Q: The target is a DUF6881 domain-containing protein: MAIQYYRRRWTESRGDEFSSWGPATYYFEVGDDGWPTRQIEIYDSGPTLRYGPGHEEDVFGLSAQARLDQLEDWQPWAISKAEFEQAWQDMH

The starting binder is a nanobody: QWQLVESGGGLVQAGGSLRLSCTASGFRFRFLNLGWYRQTAGNEREWVALITTDGSTEYADSVKGRFTISRDNAKNTVYLQMNSLKPEDTAVYYCTAKYAILGPHSVEYWGQGTPVTVSS

Predicted starting complex, target first:
Amino acid sequence: MAIQYYRRRWTESRGDEFSSWGPATYYFEVGDDGWPTRQIEIYDSGPTLRYGPGHEEDVFGLSAQARLDQLEDWQPWAISKAEFEQAWQDMH
Amino acid sequence: QWQLVESGGGLVQAGGSLRLSCTASGFRFRFLNLGWYRQTAGNEREWVALITTDGSTEYADSVKGRFTISRDNAKNTVYLQMNSLKPEDTAVYYCTAKYAILGPHSVEYWGQGTPVTVSS
Repeated sequence: MAIQYYRRRWTESRGDEFSSWGPATYYFEVGDDGWPTRQIEIYDSGPTLRYGPGHEEDVFGLSAQARLDQLEDWQPWAISKAEFEQAWQDMH
Repeated sequence: QWQLVESGGGLVQAGGSLRLSCTASGFRFRFLNLGWYRQTAGNEREWVALITTDGSTEYADSVKGRFTISRDNAKNTVYLQMNSLKPEDTAVYYCTAKYAILGPHSVEYWGQGTPVTVSS
């Protein structure tokens, strides 16, 4: 059983008051039980948001609330652990 | 584990009113967009109303002016006030929830439904 990593471009804006942030690039670290454990949201016209252990919610949002393996086949968006870790550590 | 539980359905005469409630548990309710759908036998589900995280509302044309959606975040509950009911409003009513903020991970959650019968 292996931890999986994904990067996905999302072209829809948020459905809340921050829709002006526009599209975003999402990164997920997903445990072997299918639950996301870390996530990054990089908005084109907004901030970078990170969620993980110790920071699962803030005023802008929260970590994923569903298993990714129950939503759809995410394999087209699979990336390496190294790519995820680079994105996690970038502060831009 | 999450739940969406509808209540308040039943039998009512045309011209009457009902108030449906849906209580959500296992969610961070303030981040949800909430809605109601309905389904008659043999038909696809029809959208009825939506209330967003900021309290903005939208309605299907068939219910505008008669139905009001509202939310109480302190009680994790969304309501549908249905006035001036017609026999064509007879359906099973479903509460729905969707996080406004999770992008590709945002899932629409559905309750089990509460039946409403409007007699003529």

How does it sit on the target?

A: Numbering runs sequentially along each chain, without an antibody scheme. In the binder's CDR1 loop, Arg28 and Arg30 form salt bridges with target Glu57, while Phe31 rests against target Glu57, Gly61 and Leu62. CDR3 stretches from around target Leu62 to a largely hydrophobic patch that includes Trp10, Tyr26, Phe28, Leu68 and Trp74. Every structure and outcome here is computed rather than measured.

Q: Each trial is compared with the parent, the best design so far. What do L102R and H105L do?

A: Predicted binding is essentially unchanged, so the parent stays. Binder residue 102 leaves target Ala64 and Gln65 for a backbone hydrogen bond with Arg14. Residue 105 loses its hydrogen bond to the target's Ala66 backbone but reaches Trp74. Gains and losses may cancel.

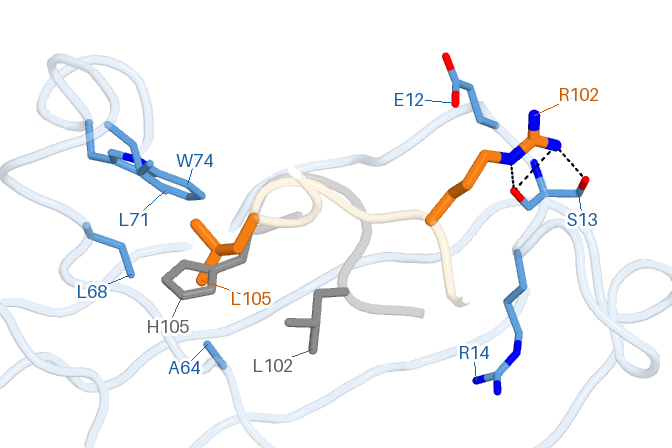
L102R and H105L near target Arg14, Leu68 and Trp74, with old side chains gray, new ones orange and target residues blue. Only one of the repeated predictions is pictured each time, with dashes for its possible hydrogen bonds; the text follows the consensus of the predictions, so the two can differ.

Q: What about F31Y with Y99A?

A: The calculation disfavors the pair. Binder Phe31 and Tyr99 both lie against target Leu62 in the parent. Adding a hydroxyl to one ring and deleting the other may disturb that packing, but the variant has no reliable pose to inspect.

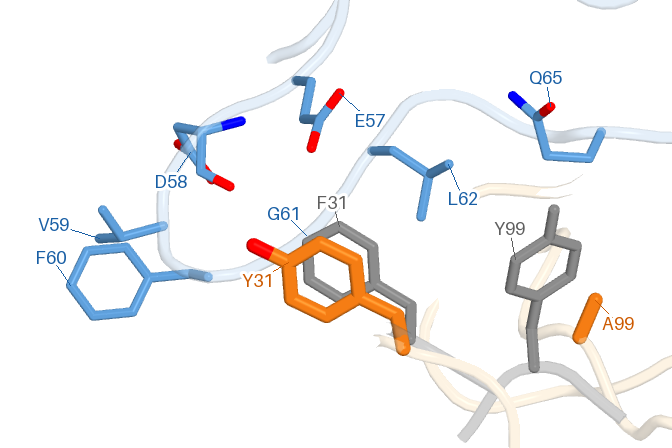
F31Y and Y99A, laid onto the parent's pose, near target Glu57, Leu62 and Gln65.

Q: And A100Y with P104I?

A: Predicted binding is reduced. The parent's Ala100 shares a backbone hydrogen bond with target Gly15, and its Pro104 nestles among target Arg8, Trp10, Tyr26 and Trp74. Extra bulk or lost proline rigidity could be responsible, though the variant's placement is uncertain.

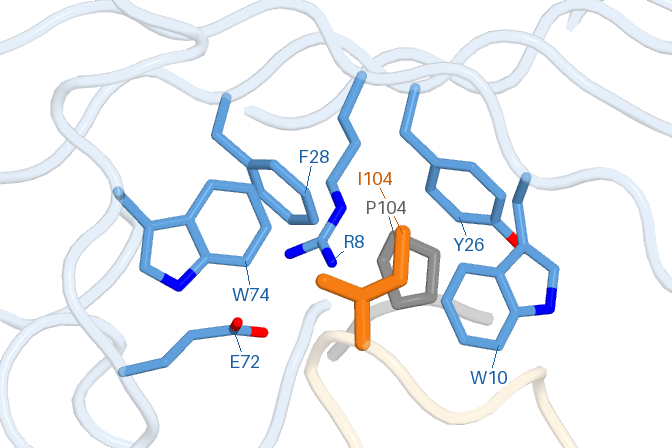
P104I beside target Trp10, Tyr26 and Trp74.

Q: How do R28M and L102W fare?

A: They are strongly disfavored by the calculation. Methionine cannot keep Arg28's salt bridge to target Glu57, and tryptophan may not fit where Leu102 meets target Ala64 and Gln65. Without a dependable pose, both explanations are tentative.

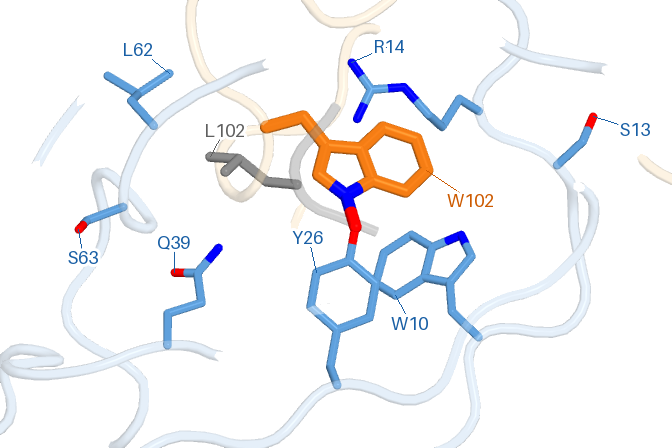
L102W near target Trp10, Arg14 and Tyr26.

Q: What does I101F do alone?

A: It improves predicted binding, and this variant becomes the parent. The binder's Phe101 touches target Arg14, Gly61 and Leu62, just as isoleucine does. A flat ring may cover them better, but the contacts alone do not explain the gain.

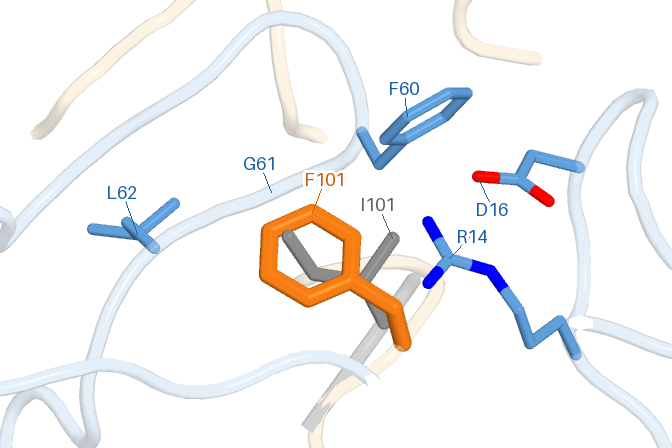
I101F beside target Arg14, Gly61 and Leu62.

Q: And G103S on that parent?

A: This substitution reduces predicted binding. Binder Gly103 grazes target Trp10 and Tyr26, and serine grazes only Trp10. With so little contact involved, the loop may depend on glycine's small size or backbone freedom.

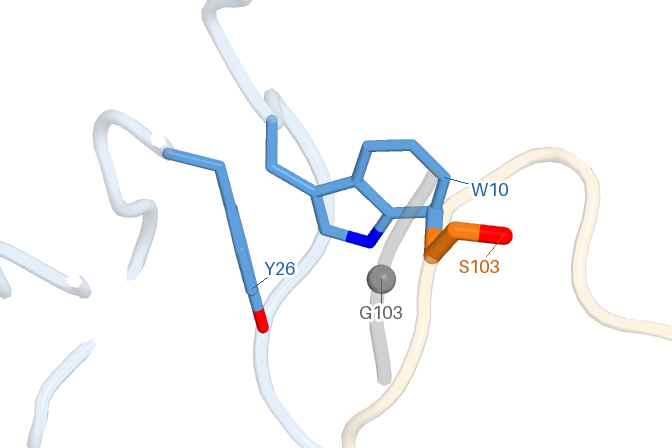
G103S near target Trp10 and Tyr26.

Q: What happens with L102M and H105L?

A: The calculation favors them, and both carry forward. In this parent, Leu102 only brushes target Tyr26, and His105 lies against target Ala64 and Gln65. Afterward, Met102 meets target Leu62, Ala64 and Gln65, while Leu105 sits among target Phe28, Ala64, Leu68, Leu71 and Trp74. Leucine plausibly suits those nonpolar neighbors, although neither substitution can take sole credit.

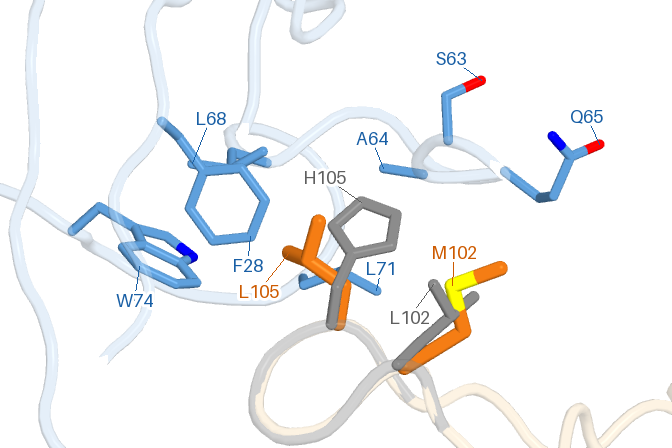
L102M and H105L among target Phe28, Ala64, Leu68 and Trp74.

Q: What about R28Y, F101W and P104W together?

A: Predicted binding is greatly reduced. Binder Tyr28 still touches target Glu57 but cannot form the salt bridge. Trp101 lacks the backbone hydrogen bond to target Tyr26 that Phe101 makes in this parent, while Trp104 adds contact with target Phe28. Hydrogen bonds from binder Asn33 and Ala100 to target Gly15 also vanish, suggesting that the larger rings displace the loops.

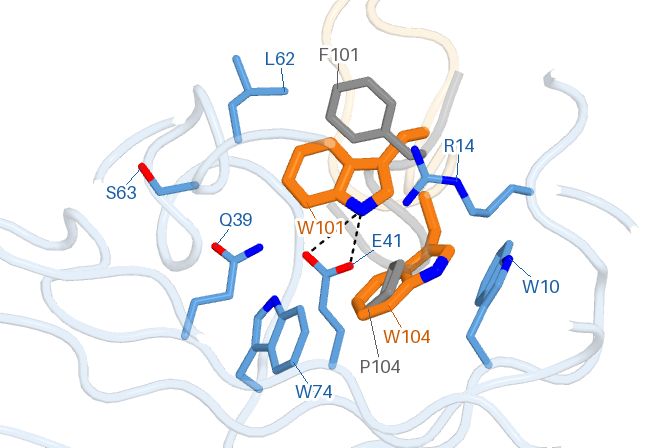
F101W and P104W near target Trp10, Arg14, Leu62 and Trp74.

Q: And Y99M with G103V?

A: The pair is disfavored by the calculation. Binder residue 99 keeps target Leu62 but loses Gln65, and Val103 presses against target Trp10 and Glu12. Binder Pro104 also loses target Arg8, so valine may be nudging the loop, though the missing tyrosine could equally matter.

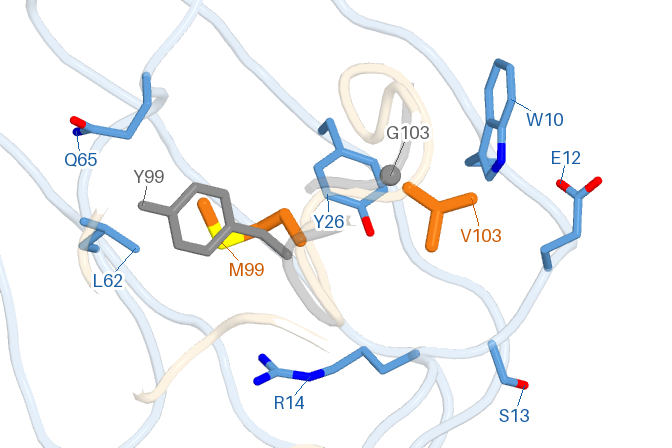
Y99M and G103V near target Trp10, Glu12, Leu62 and Gln65.

Q: How does G103S behave in the current parent?

A: It sharply reduces predicted binding. Glycine again only skims target Trp10 and Tyr26, and the serine variant cannot be placed reliably. This fits a role for glycine in shaping the loop.

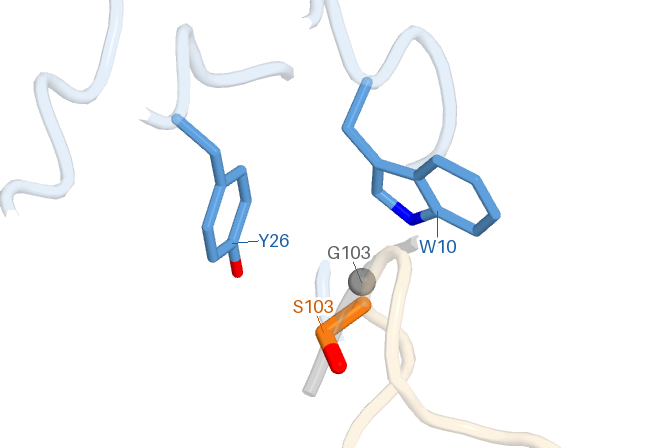
G103S beside target Trp10 and Tyr26.

Q: What does F101S do?

A: It leaves predicted binding about unchanged, and the parent keeps Phe101. Serine makes only glancing contact with target Arg14, Gly61 and Leu62, which the ring covers. The contacts do not explain this tolerance, but the ring appears dispensable in this background.

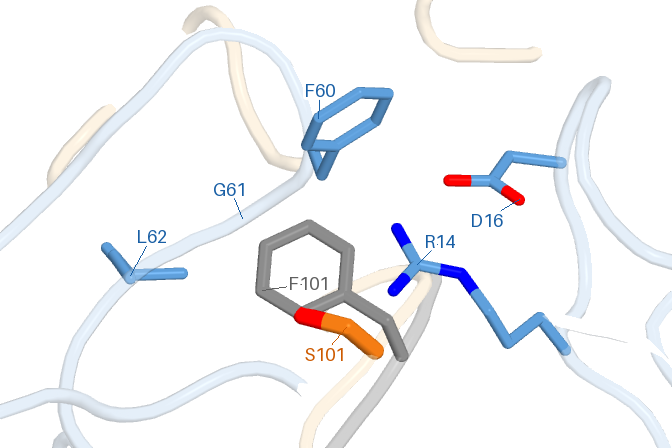
F101S near target Arg14, Gly61 and Leu62.

Q: What about T53Y, in CDR2?

A: The calculation strongly disfavors it. Binder Thr53 hydrogen-bonds to target Glu17, whereas tyrosine bonds to and leans on target Asp16. Binder Asp54 now lies near target Glu17, and binder Phe31 and Tyr99 each lose some contact. Charge repulsion and a shifted fit may both contribute.

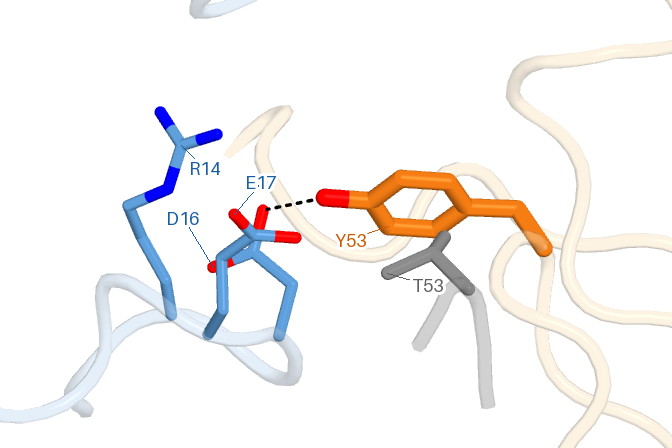
T53Y beside target Arg14, Asp16 and Glu17.

Q: And R30I, F101E and V107T?

A: Together they reduce predicted binding. Binder Ile30 gives up the salt bridge to target Glu57, and Thr107 scarcely reaches target Leu71, valine's packing partner. Glu101 gains a hydrogen bond to the target's Leu62 backbone but brings negative charge near target Glu41. Any of the three could be costly.

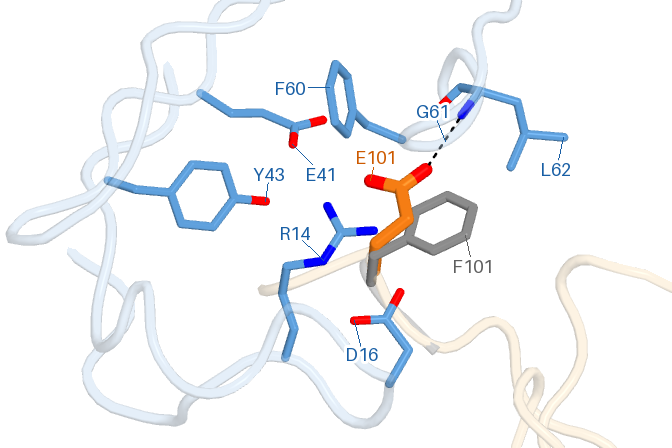
F101E near target Arg14, Glu41 and Leu62.

Q: How do T53R, K98E and M102L fare?

A: Predicted binding is improved, and all three enter the parent. In place of threonine's hydrogen bond to target Glu17, Arg53 forms salt bridges with target Asp16 and Glu17 and hydrogen bonds to the backbone of Val59 and Phe60. That may outweigh its closeness to target Arg14, and binder Asp54's to Glu17. Binder residue 98 has no persistent target contact either way, Leu102 retains only target Ala64, and Ala100 loses its hold on target Gly15 and Asp16.

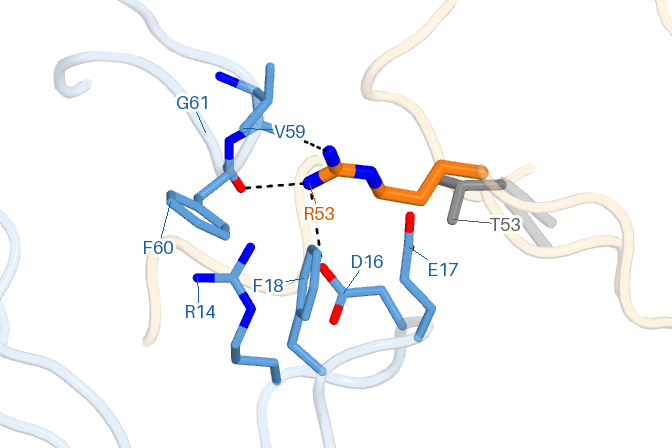
T53R among target Asp16, Glu17, Val59 and Phe60.

Q: What does the reversal R53T show?

A: Predicted binding is reduced, so Arg53 stays. Threonine hardly reaches target Asp16 and Glu17, although binder Ala100 regains its backbone bond to target Gly15. This isolates a contribution from arginine, probably through its reach and charge.

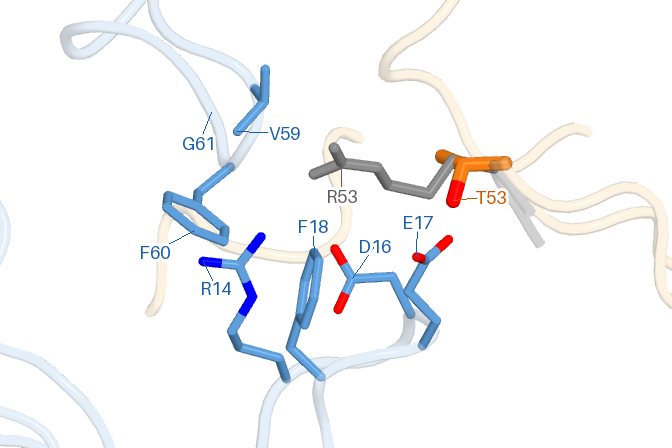
R53T near target Asp16, Glu17, Val59 and Phe60.

Q: And Y99E?

A: It is heavily disfavored by the calculation. Binder Tyr99 rests on target Leu62 and Gln65, while glutamate merely brushes Gln65, and binder Leu102 loses target Ala64. A charged group seems a poor replacement for a ring covering leucine.

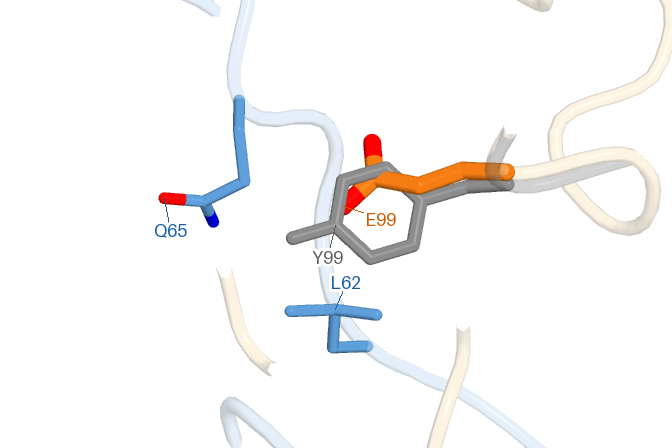
Y99E beside target Leu62 and Gln65.

Q: Which design ranks best overall?

A: The one carrying T53R, K98E, I101F and H105L, with residue 102 back at leucine. Its predicted binding is greatly improved over the start, with moderate confidence in the modelled interface.

Its sequence is: QWQLVESGGGLVQAGGSLRLSCTASGFRFRFLNLGWYRQTAGNEREWVALITRDGSTEYADSVKGRFTISRDNAKNTVYLQMNSLKPEDTAVYYCTAEYAFLGPLSVEYWGQGTPVTVSS

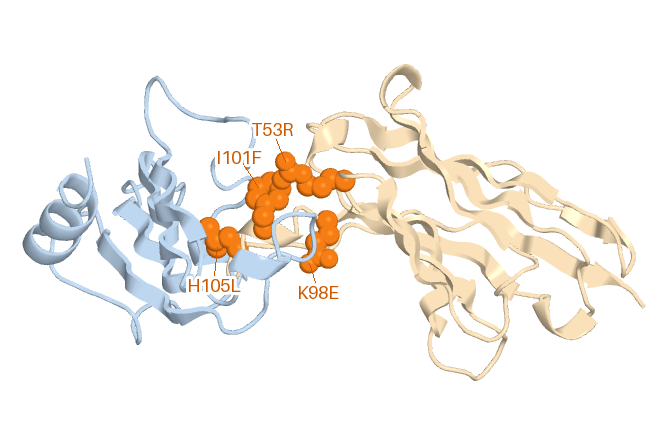
The whole final complex, with the target pale blue, the binder pale orange and side chains that differ from the start as orange spheres.

Q: What does this target want from a binder?

A: The predictions favor positive charge facing its acidic loops: binder Arg53 at target Asp16 and Glu17, and probably Arg28 and Arg30 at target Glu57. They favor binder Tyr99 against target Leu62, and glycine at 103. Nonpolar Phe31, Pro104, Leu105 and Val107 also carry the binder's interface, though their evidence comes from combined substitutions. Position 101 depends on context, with phenylalanine beating isoleucine but later matched by serine, and 102 accommodates leucine or methionine.

The calculations argue against tyrosine at 53, glutamate at 99 and a side chain at 103. Less directly, they disfavor removing the CDR1 arginines or crowding CDR3 with tryptophan.